The target is an HTH marR-type domain-containing protein from Actinomycetes.

Target sequence: MERPHDNEPHEGEERDERDDETVRTAARAWQGLNTLLMERYNRRKAVAESLGMSFSRVRALRRLAAGPITLRELAERLGADPPYTSVIVDDLVRRGLAERITNPADRRSKLVHLTEEGQALAARAIAILTTPPDALLALPLEDIQALDRVVAKLLD

Starting minibinder sequence: MTFGELQFLADLAFGPIEEEIEHARKMLKEKHGIDISADQLRELAERLGKYLDEEGLRAAFDEFLSS

Predicted complex (target, then binder):
Amino acid sequence: MERPHDNEPHEGEERDERDDETVRTAARAWQGLNTLLMERYNRRKAVAESLGMSFSRVRALRRLAAGPITLRELAERLGADPPYTSVIVDDLVRRGLAERITNPADRRSKLVHLTEEGQALAARAIAILTTPPDALLALPLEDIQALDRVVAKLLD
Amino acid sequence: MTFGELQFLADLAFGPIEEEIEHARKMLKEKHGIDISADQLRELAERLGKYLDEEGLRAAFDEFLSS
């Protein structure tokens, strides 16, 4: 029942029935993960509330935690225009969380970096964003371990 | 709308301040000819906040404008 001009057999055709079940099951699992991370347990509102700042500012904090960057680079990473990014930076500076410093590579531009307090707040934001939901912690350890194993394989 | 602009609007779902809302409303009106209220923008942001990828953001944005 094979078509006369089929592609190479190793490219999935010899697994059509199993591929259909595999694709359906994987799609259901993937959609479930998306629902959990982006809808049901989306940590963005929680971190904004905990830090007492909008998520745009939280995003800026997190990007700056990796080290000093120019305002232009920060704007690109935030997906915001430069004038608004400057407003975000001004707010962080006003809060004592960030500073502008001279750029050694180009003295006509400034770098933005986190203060010690800014670094601590960024670390707190990361901790909130990575906290497992209670529903995950309530699963039997066996199930948590199975999930961890599967995720580790995908990250490889 | 650029991917970056859509991401910025999505961020407004999570603890926005009034200055941000007014900035986004002005950007939508002046750059894209979209004139919506602050309440409509907050609703749009809530819908966009469910997506990280450009395709999802753009589809949700288009759906909102057509409703």

All structures and binding changes described here were computed, not measured, and reflect how a structure prediction model rated each variant's interface.

## Trial 1: F8M

F8, in the binder's first helix, rested against the target's Y84. Replacing it with methionine left predicted affinity essentially unchanged. M8 met the same tyrosine, suggesting that a flexible, nonpolar side chain could stand in for the ring. The starting sequence remained the working design.

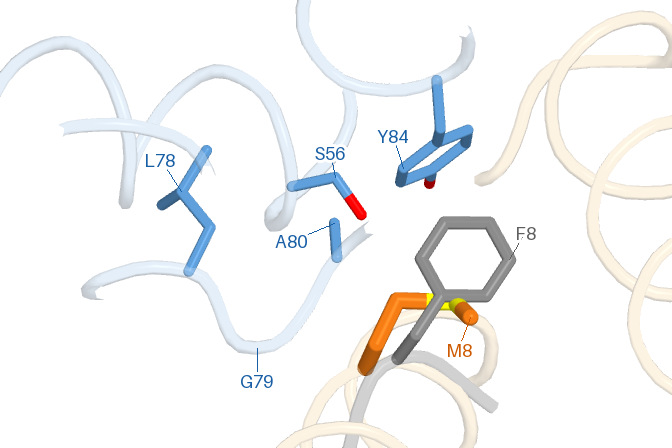
F8M near target S56, L78, G79, A80 and Y84, with the old side chain in gray, the new one in orange and target residues in blue. Each close-up shows one of several predicted models, with close polar atoms joined by dashes; the text counts only contacts that most of the models share.

## Trial 2: F8L, D11A, E20I and K50M

Four binder residues changed together. F8 touched target Y84, while D11 lay against F55 and formed a salt bridge with R59. E20, in the second helix, hydrogen-bonded to target S54 and Y84, leaned on the Y84 ring and paired with R57. K50, in the third helix, only grazed M38 and E39.

The variant came out far behind in the prediction, could not be placed reliably on the target and was dropped. Losing the acids that paired with target arginines is a plausible cause, but this trial could not separate the substitutions.

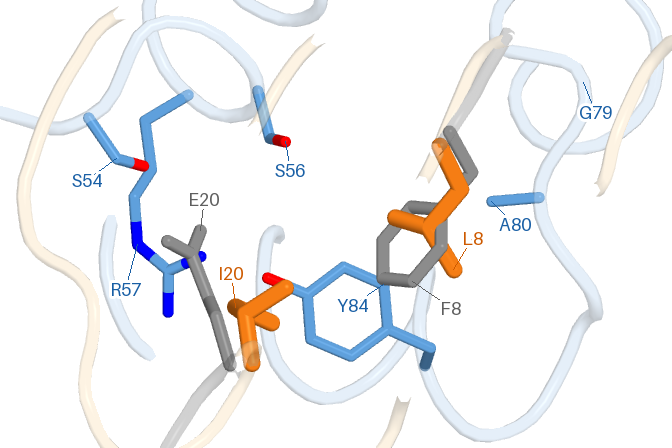
E20I and F8L, overlaid on the earlier design's pose, near target S54, S56, R57, G79, A80 and Y84.

## Trial 3: F8Y

This substitution added a hydroxyl to the binder ring that touched target Y84. Predicted affinity decreased, and F8 stayed. Y8 still reached Y84, but binder F14 lost touch with target N42, and binder G15 gained a backbone hydrogen bond to S54. Accommodating the polar group may have nudged the binder's loop.

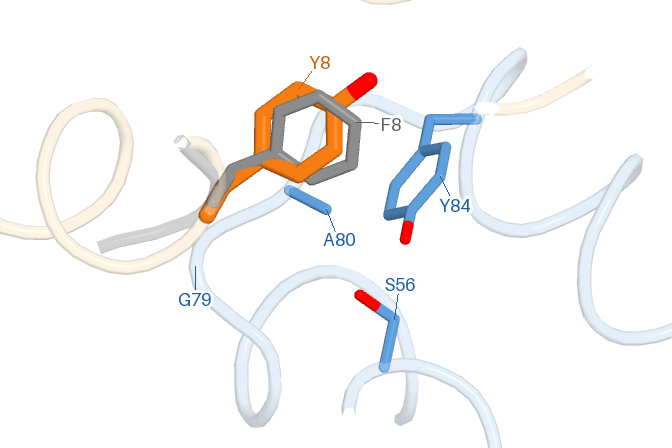
F8Y with target S56, G79, A80 and Y84.

## Trial 4: K50F

The binder's K50, which brushed target M38 and E39, became phenylalanine. The change was computed to be unfavorable and was not kept, even though F50 made fuller contact with both residues. A positive charge may suit the neighborhood of the acidic E39 better than a nonpolar ring does.

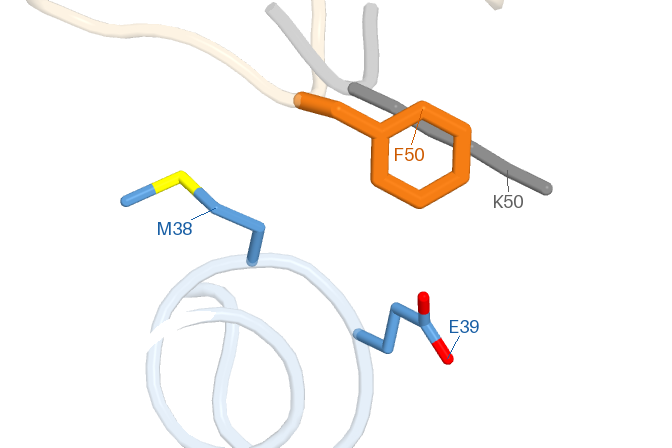
K50F beside target M38 and E39.

## Trial 5: F8T

Here the binder ring next to target Y84 gave way to a small, polar threonine. This variant fell behind the working design in the prediction and was set aside. T8 still touched Y84, and binder D11 picked up a contact with S56. Taken with the methionine and tyrosine results, this suggests that position 8 prefers a sizable side chain without a hydroxyl.

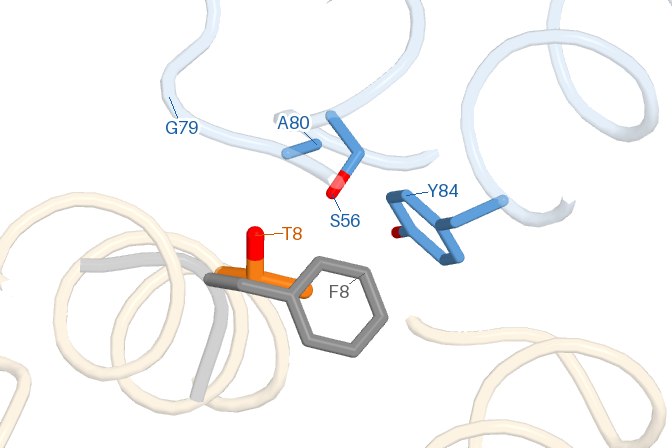
F8T with target S56, G79, A80 and Y84.

## Trial 6: E20R

Arginine reversed the charge of binder E20, the partner of target S54, R57 and Y84. The substitution was predicted to be severely damaging and was discarded. No dependable binding pose emerged, probably because an attraction to R57 had turned into a repulsion.

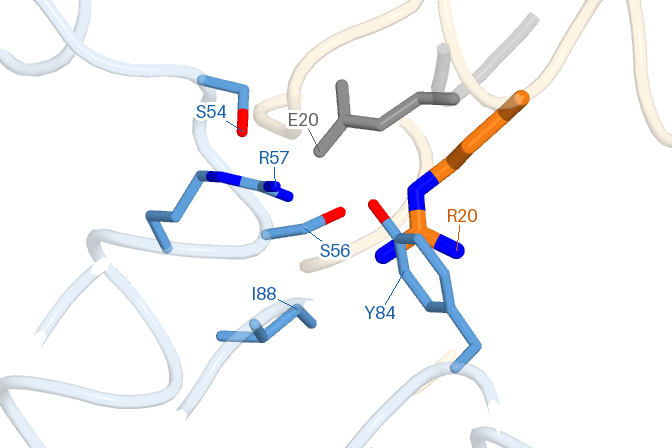
E20R, overlaid on the earlier design's pose, near target S54, S56, R57, Y84 and I88.

## Trial 7: E20S

Serine offered a short, neutral side chain where binder E20 had reached target S54, R57 and Y84. Predicted affinity dropped, so the glutamate stayed. S20 preserved both the hydrogen bond and the packing with Y84 but lost S54 and R57, while binder F14 lost its packing against F55. A hydroxyl apparently did only part of the carboxylate's job.

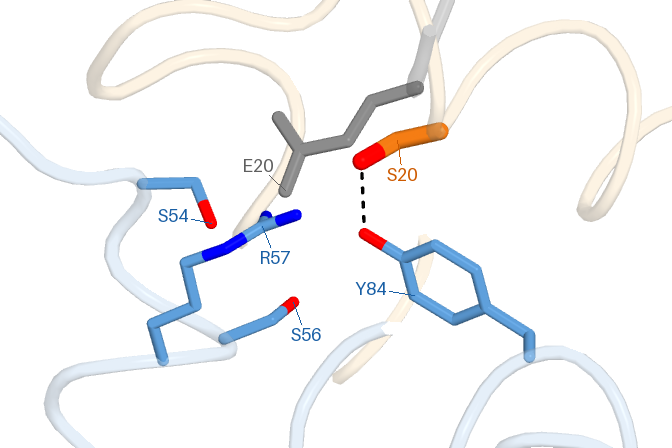
E20S with target S54, S56, R57 and Y84.

## Trial 8: E20K

Next, lysine replaced the binder glutamate that paired with target R57 and bonded to S54 and Y84. The prediction put this variant far behind, with no trustworthy pose, and it was not retained. Like arginine, lysine would bring a positive charge toward R57 and could not accept hydrogen bonds as the glutamate had.

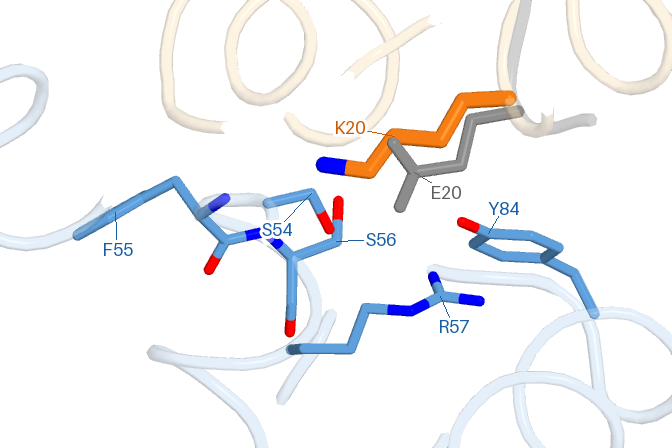
E20K, overlaid on the earlier design's pose, near target S54, F55, S56, R57 and Y84.

## Trial 9: D11R

In the binder's first helix, D11 touched target F55 and formed a salt bridge with R59. Swapping it for arginine was computed to be highly unfavorable, and D11 remained. The model could not settle on a pose, consistent with a bulky positive side chain being repelled by R59.

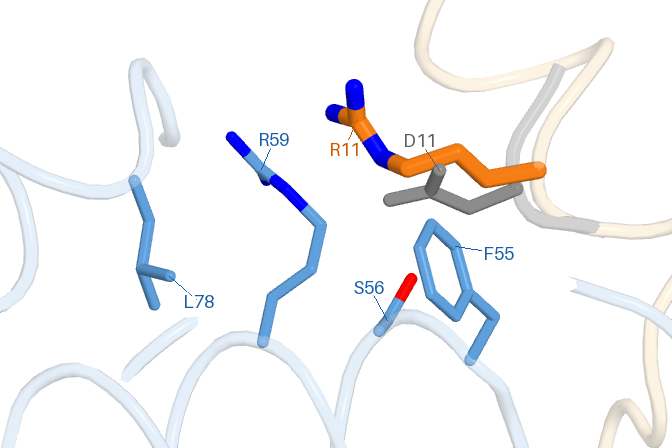
D11R with target F55, S56, R59 and L78.

## Trial 10: D11I

Isoleucine made binder position 11 nonpolar, replacing the aspartate that met target F55 and R59. Predicted affinity declined, and the substitution was left out. I11 lay against S56 and R59 without a salt bridge. Elsewhere, binder E19 paired with target R57, and E20 no longer packed against Y84. The new contacts seemingly could not make up for the lost charge pair.

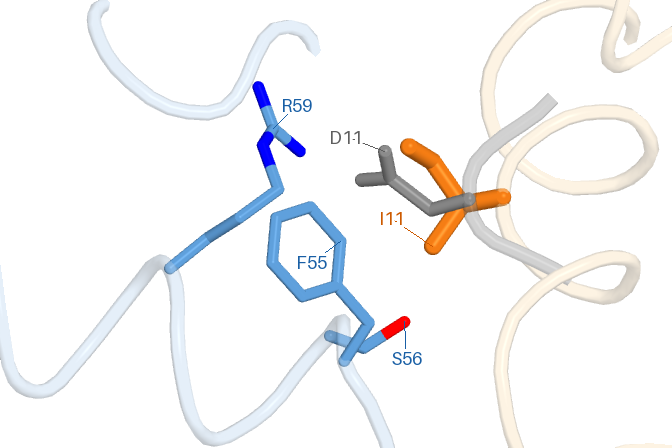
D11I with target F55, S56 and R59.

## Trial 11: E20L

Leucine is close in size to binder E20, whose carboxylate engaged target S54, R57 and Y84. The exchange was predicted to be very damaging, left the pose uncertain and was rejected. Since leucine is uncharged, repulsion could not be the whole story at this position. The site appears to need polar bonding, which serine had partly supplied.

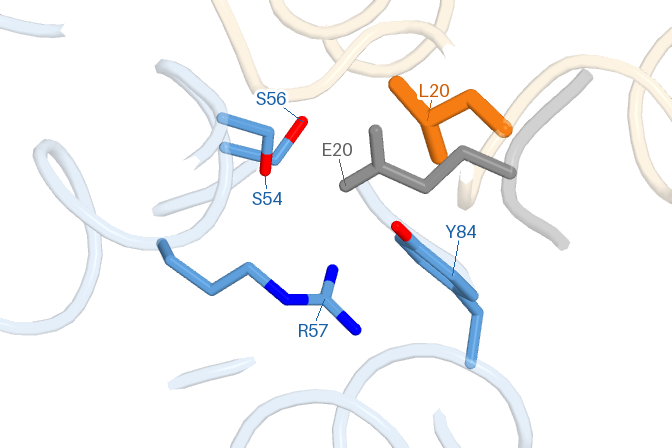
E20L, overlaid on the earlier design's pose, near target S54, S56, R57 and Y84.

## Trial 12: I17T

I17, in the loop after the binder's first helix, made only glancing contact with target R57. Threonine was predicted to be tolerated but brought no clear gain, so the working design kept I17. T17 just skimmed target S54, suggesting that neither side chain contributed much to the interface.

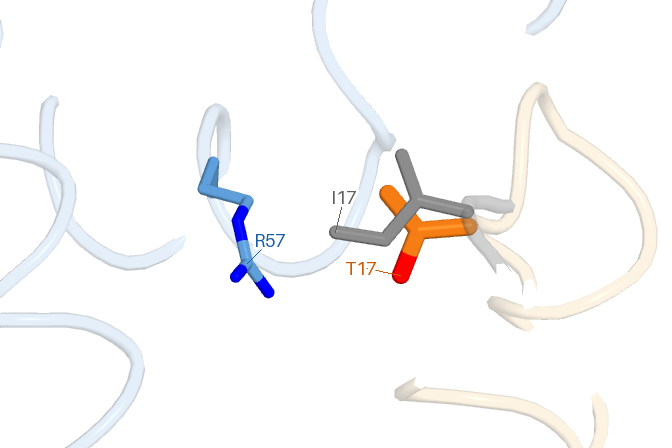
I17T near target R57.

## Trial 13: G15L

In the same binder loop, G15 sat at the fringe of target M53, S54 and F55. With leucine there, predicted affinity increased, and the variant became the working design.

L15 settled against target A48 and E49, and binder E19 gained a salt bridge with R57. The leucine probably covered helix surface that glycine, having no side chain, could not reach. It may also have made the loop less floppy.

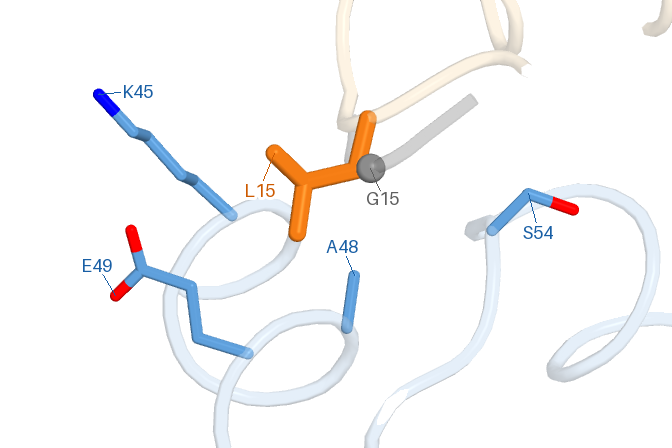
G15L with target K45, A48, E49 and S54.

## Trial 14: L52F

L52, in a loop after the binder's third helix, rested on target M38. Enlarging it to phenylalanine made no appreciable difference to the prediction, and the change was not adopted. F52 reached target W30 as well as M38, so touching more of the target did not in itself help.

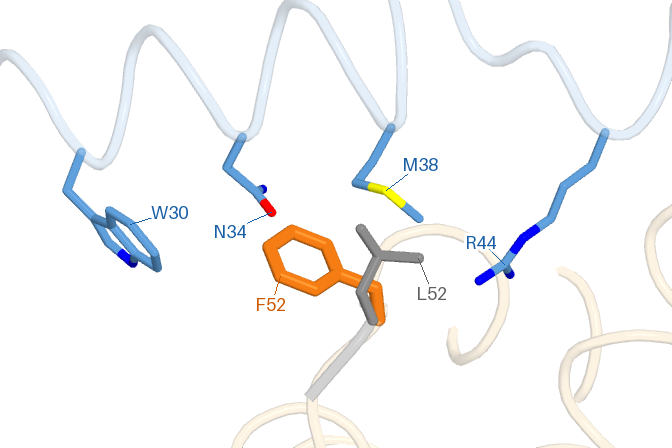
L52F with target W30, N34, M38 and R44.

## Trial 15: L52A

The same binder leucine on target M38 was then trimmed to alanine. This was predicted to be advantageous and joined G15L in the working design. A52 still touched M38, and the contacts do not explain the gain. With phenylalanine neutral and alanine ahead, bulk seemed unnecessary here.

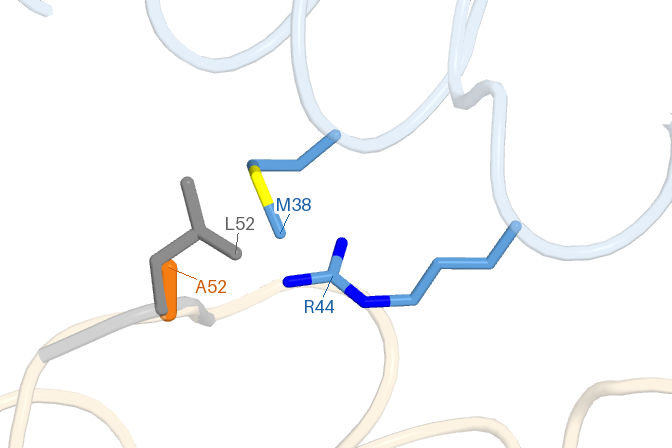
L52A with target M38 and R44.

## Trial 16: G4A, F8M, M27Q and G49A

These substitutions spanned three of the binder's helices. G4 had lightly touched target L78 and G79, F8 had rested on Y84, M27 had no consistent partner, and G49 had grazed M38 and N42. Together they came out ahead in the prediction, and all four were carried forward.

A4 now lay against target R77, and Q27 hydrogen-bonded to the backbone of G79 and D81 in a target loop. M8 only brushed S56, L78 and G79, while A49 kept the faint contacts of the glycine. Binder D11 also gained packing against R59.

The glutamine's amide suits exposed backbone, and alanine generally steadies helices better than glycine, so either effect could have helped. No single substitution can take the credit, and F8M alone had been neutral in the starting design.

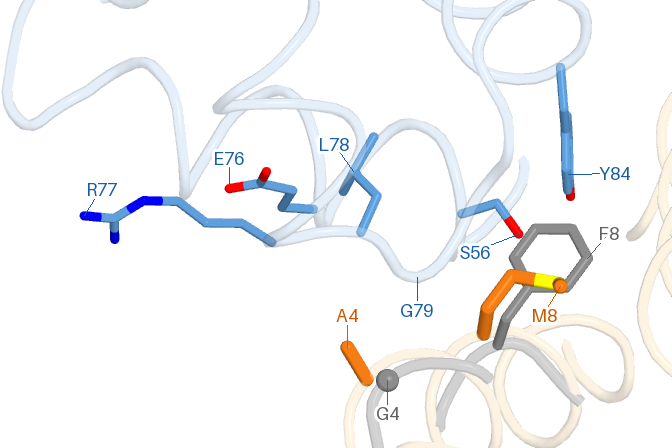
F8M and G4A with target S56, E76, R77, L78, G79 and Y84.

## Trial 17: E20R

In the updated working design, binder E20 still hydrogen-bonded to target S54 and paired with R57, though it no longer engaged Y84. Arginine was tried there again. Predicted affinity fell sharply, no reliable pose was found, and E20 was retained. The gains elsewhere apparently could not offset a positive charge facing R57.

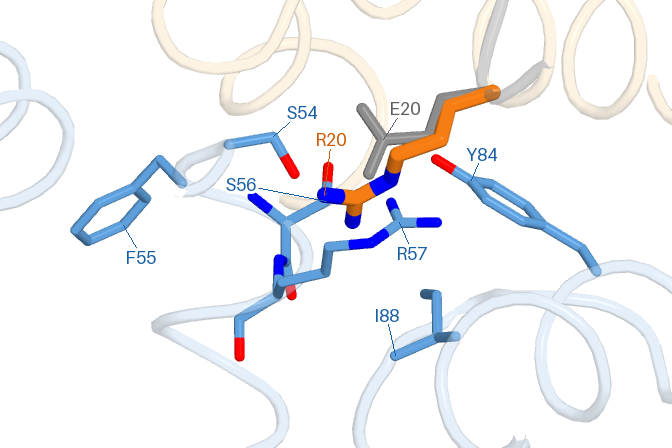
E20R, overlaid on the earlier design's pose, near target S54, F55, S56, R57, Y84 and I88.

## The resulting design

The best design came from trial 16 and carried G4A, F8M, G15L, M27Q, G49A and L52A. It finished far ahead of the start in the prediction, with a confidently modelled interface.

Final sequence: MTFAELQMLADLAFLPIEEEIEHARKQLKEKHGIDISADQLRELAERLAKYADEEGLRAAFDEFLSS

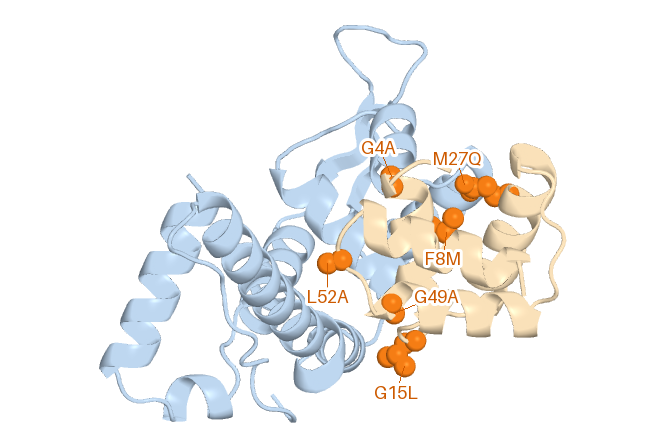
The whole final complex, with the target in pale blue, the binder in pale orange and side chains that differ from the start as orange spheres.

## What this target wants

Above all, the predictions favor acidic binder residues opposite the target's arginines: D11 for R59, and E20 for R57 and the nearby S54. Every replacement tried at these positions fell behind, with positive charges at either one and leucine at 20 especially damaging.

Between the acids, the modelled interface relies on binder F14, which lies against target N42, R44, K45 and F55 and makes a backbone hydrogen bond to F55. It was never substituted, nor was binder H23, which rests on Y84, so their roles are inferred from the structure alone. At position 15, the predictions favor a nonpolar side chain such as leucine that reaches target A48 and E49.

Elsewhere they favor alanine at binder position 52, beside target M38, and phenylalanine or methionine over tyrosine or threonine at 8. Alanines at 4 and 49 and a glutamine at 27 that bonds to the target's backbone are supported only as a group, together with M8. Bulky rings near M38 are best avoided as a way to add contact, since phenylalanine brought no predicted gain at 52 and came out behind lysine at 50.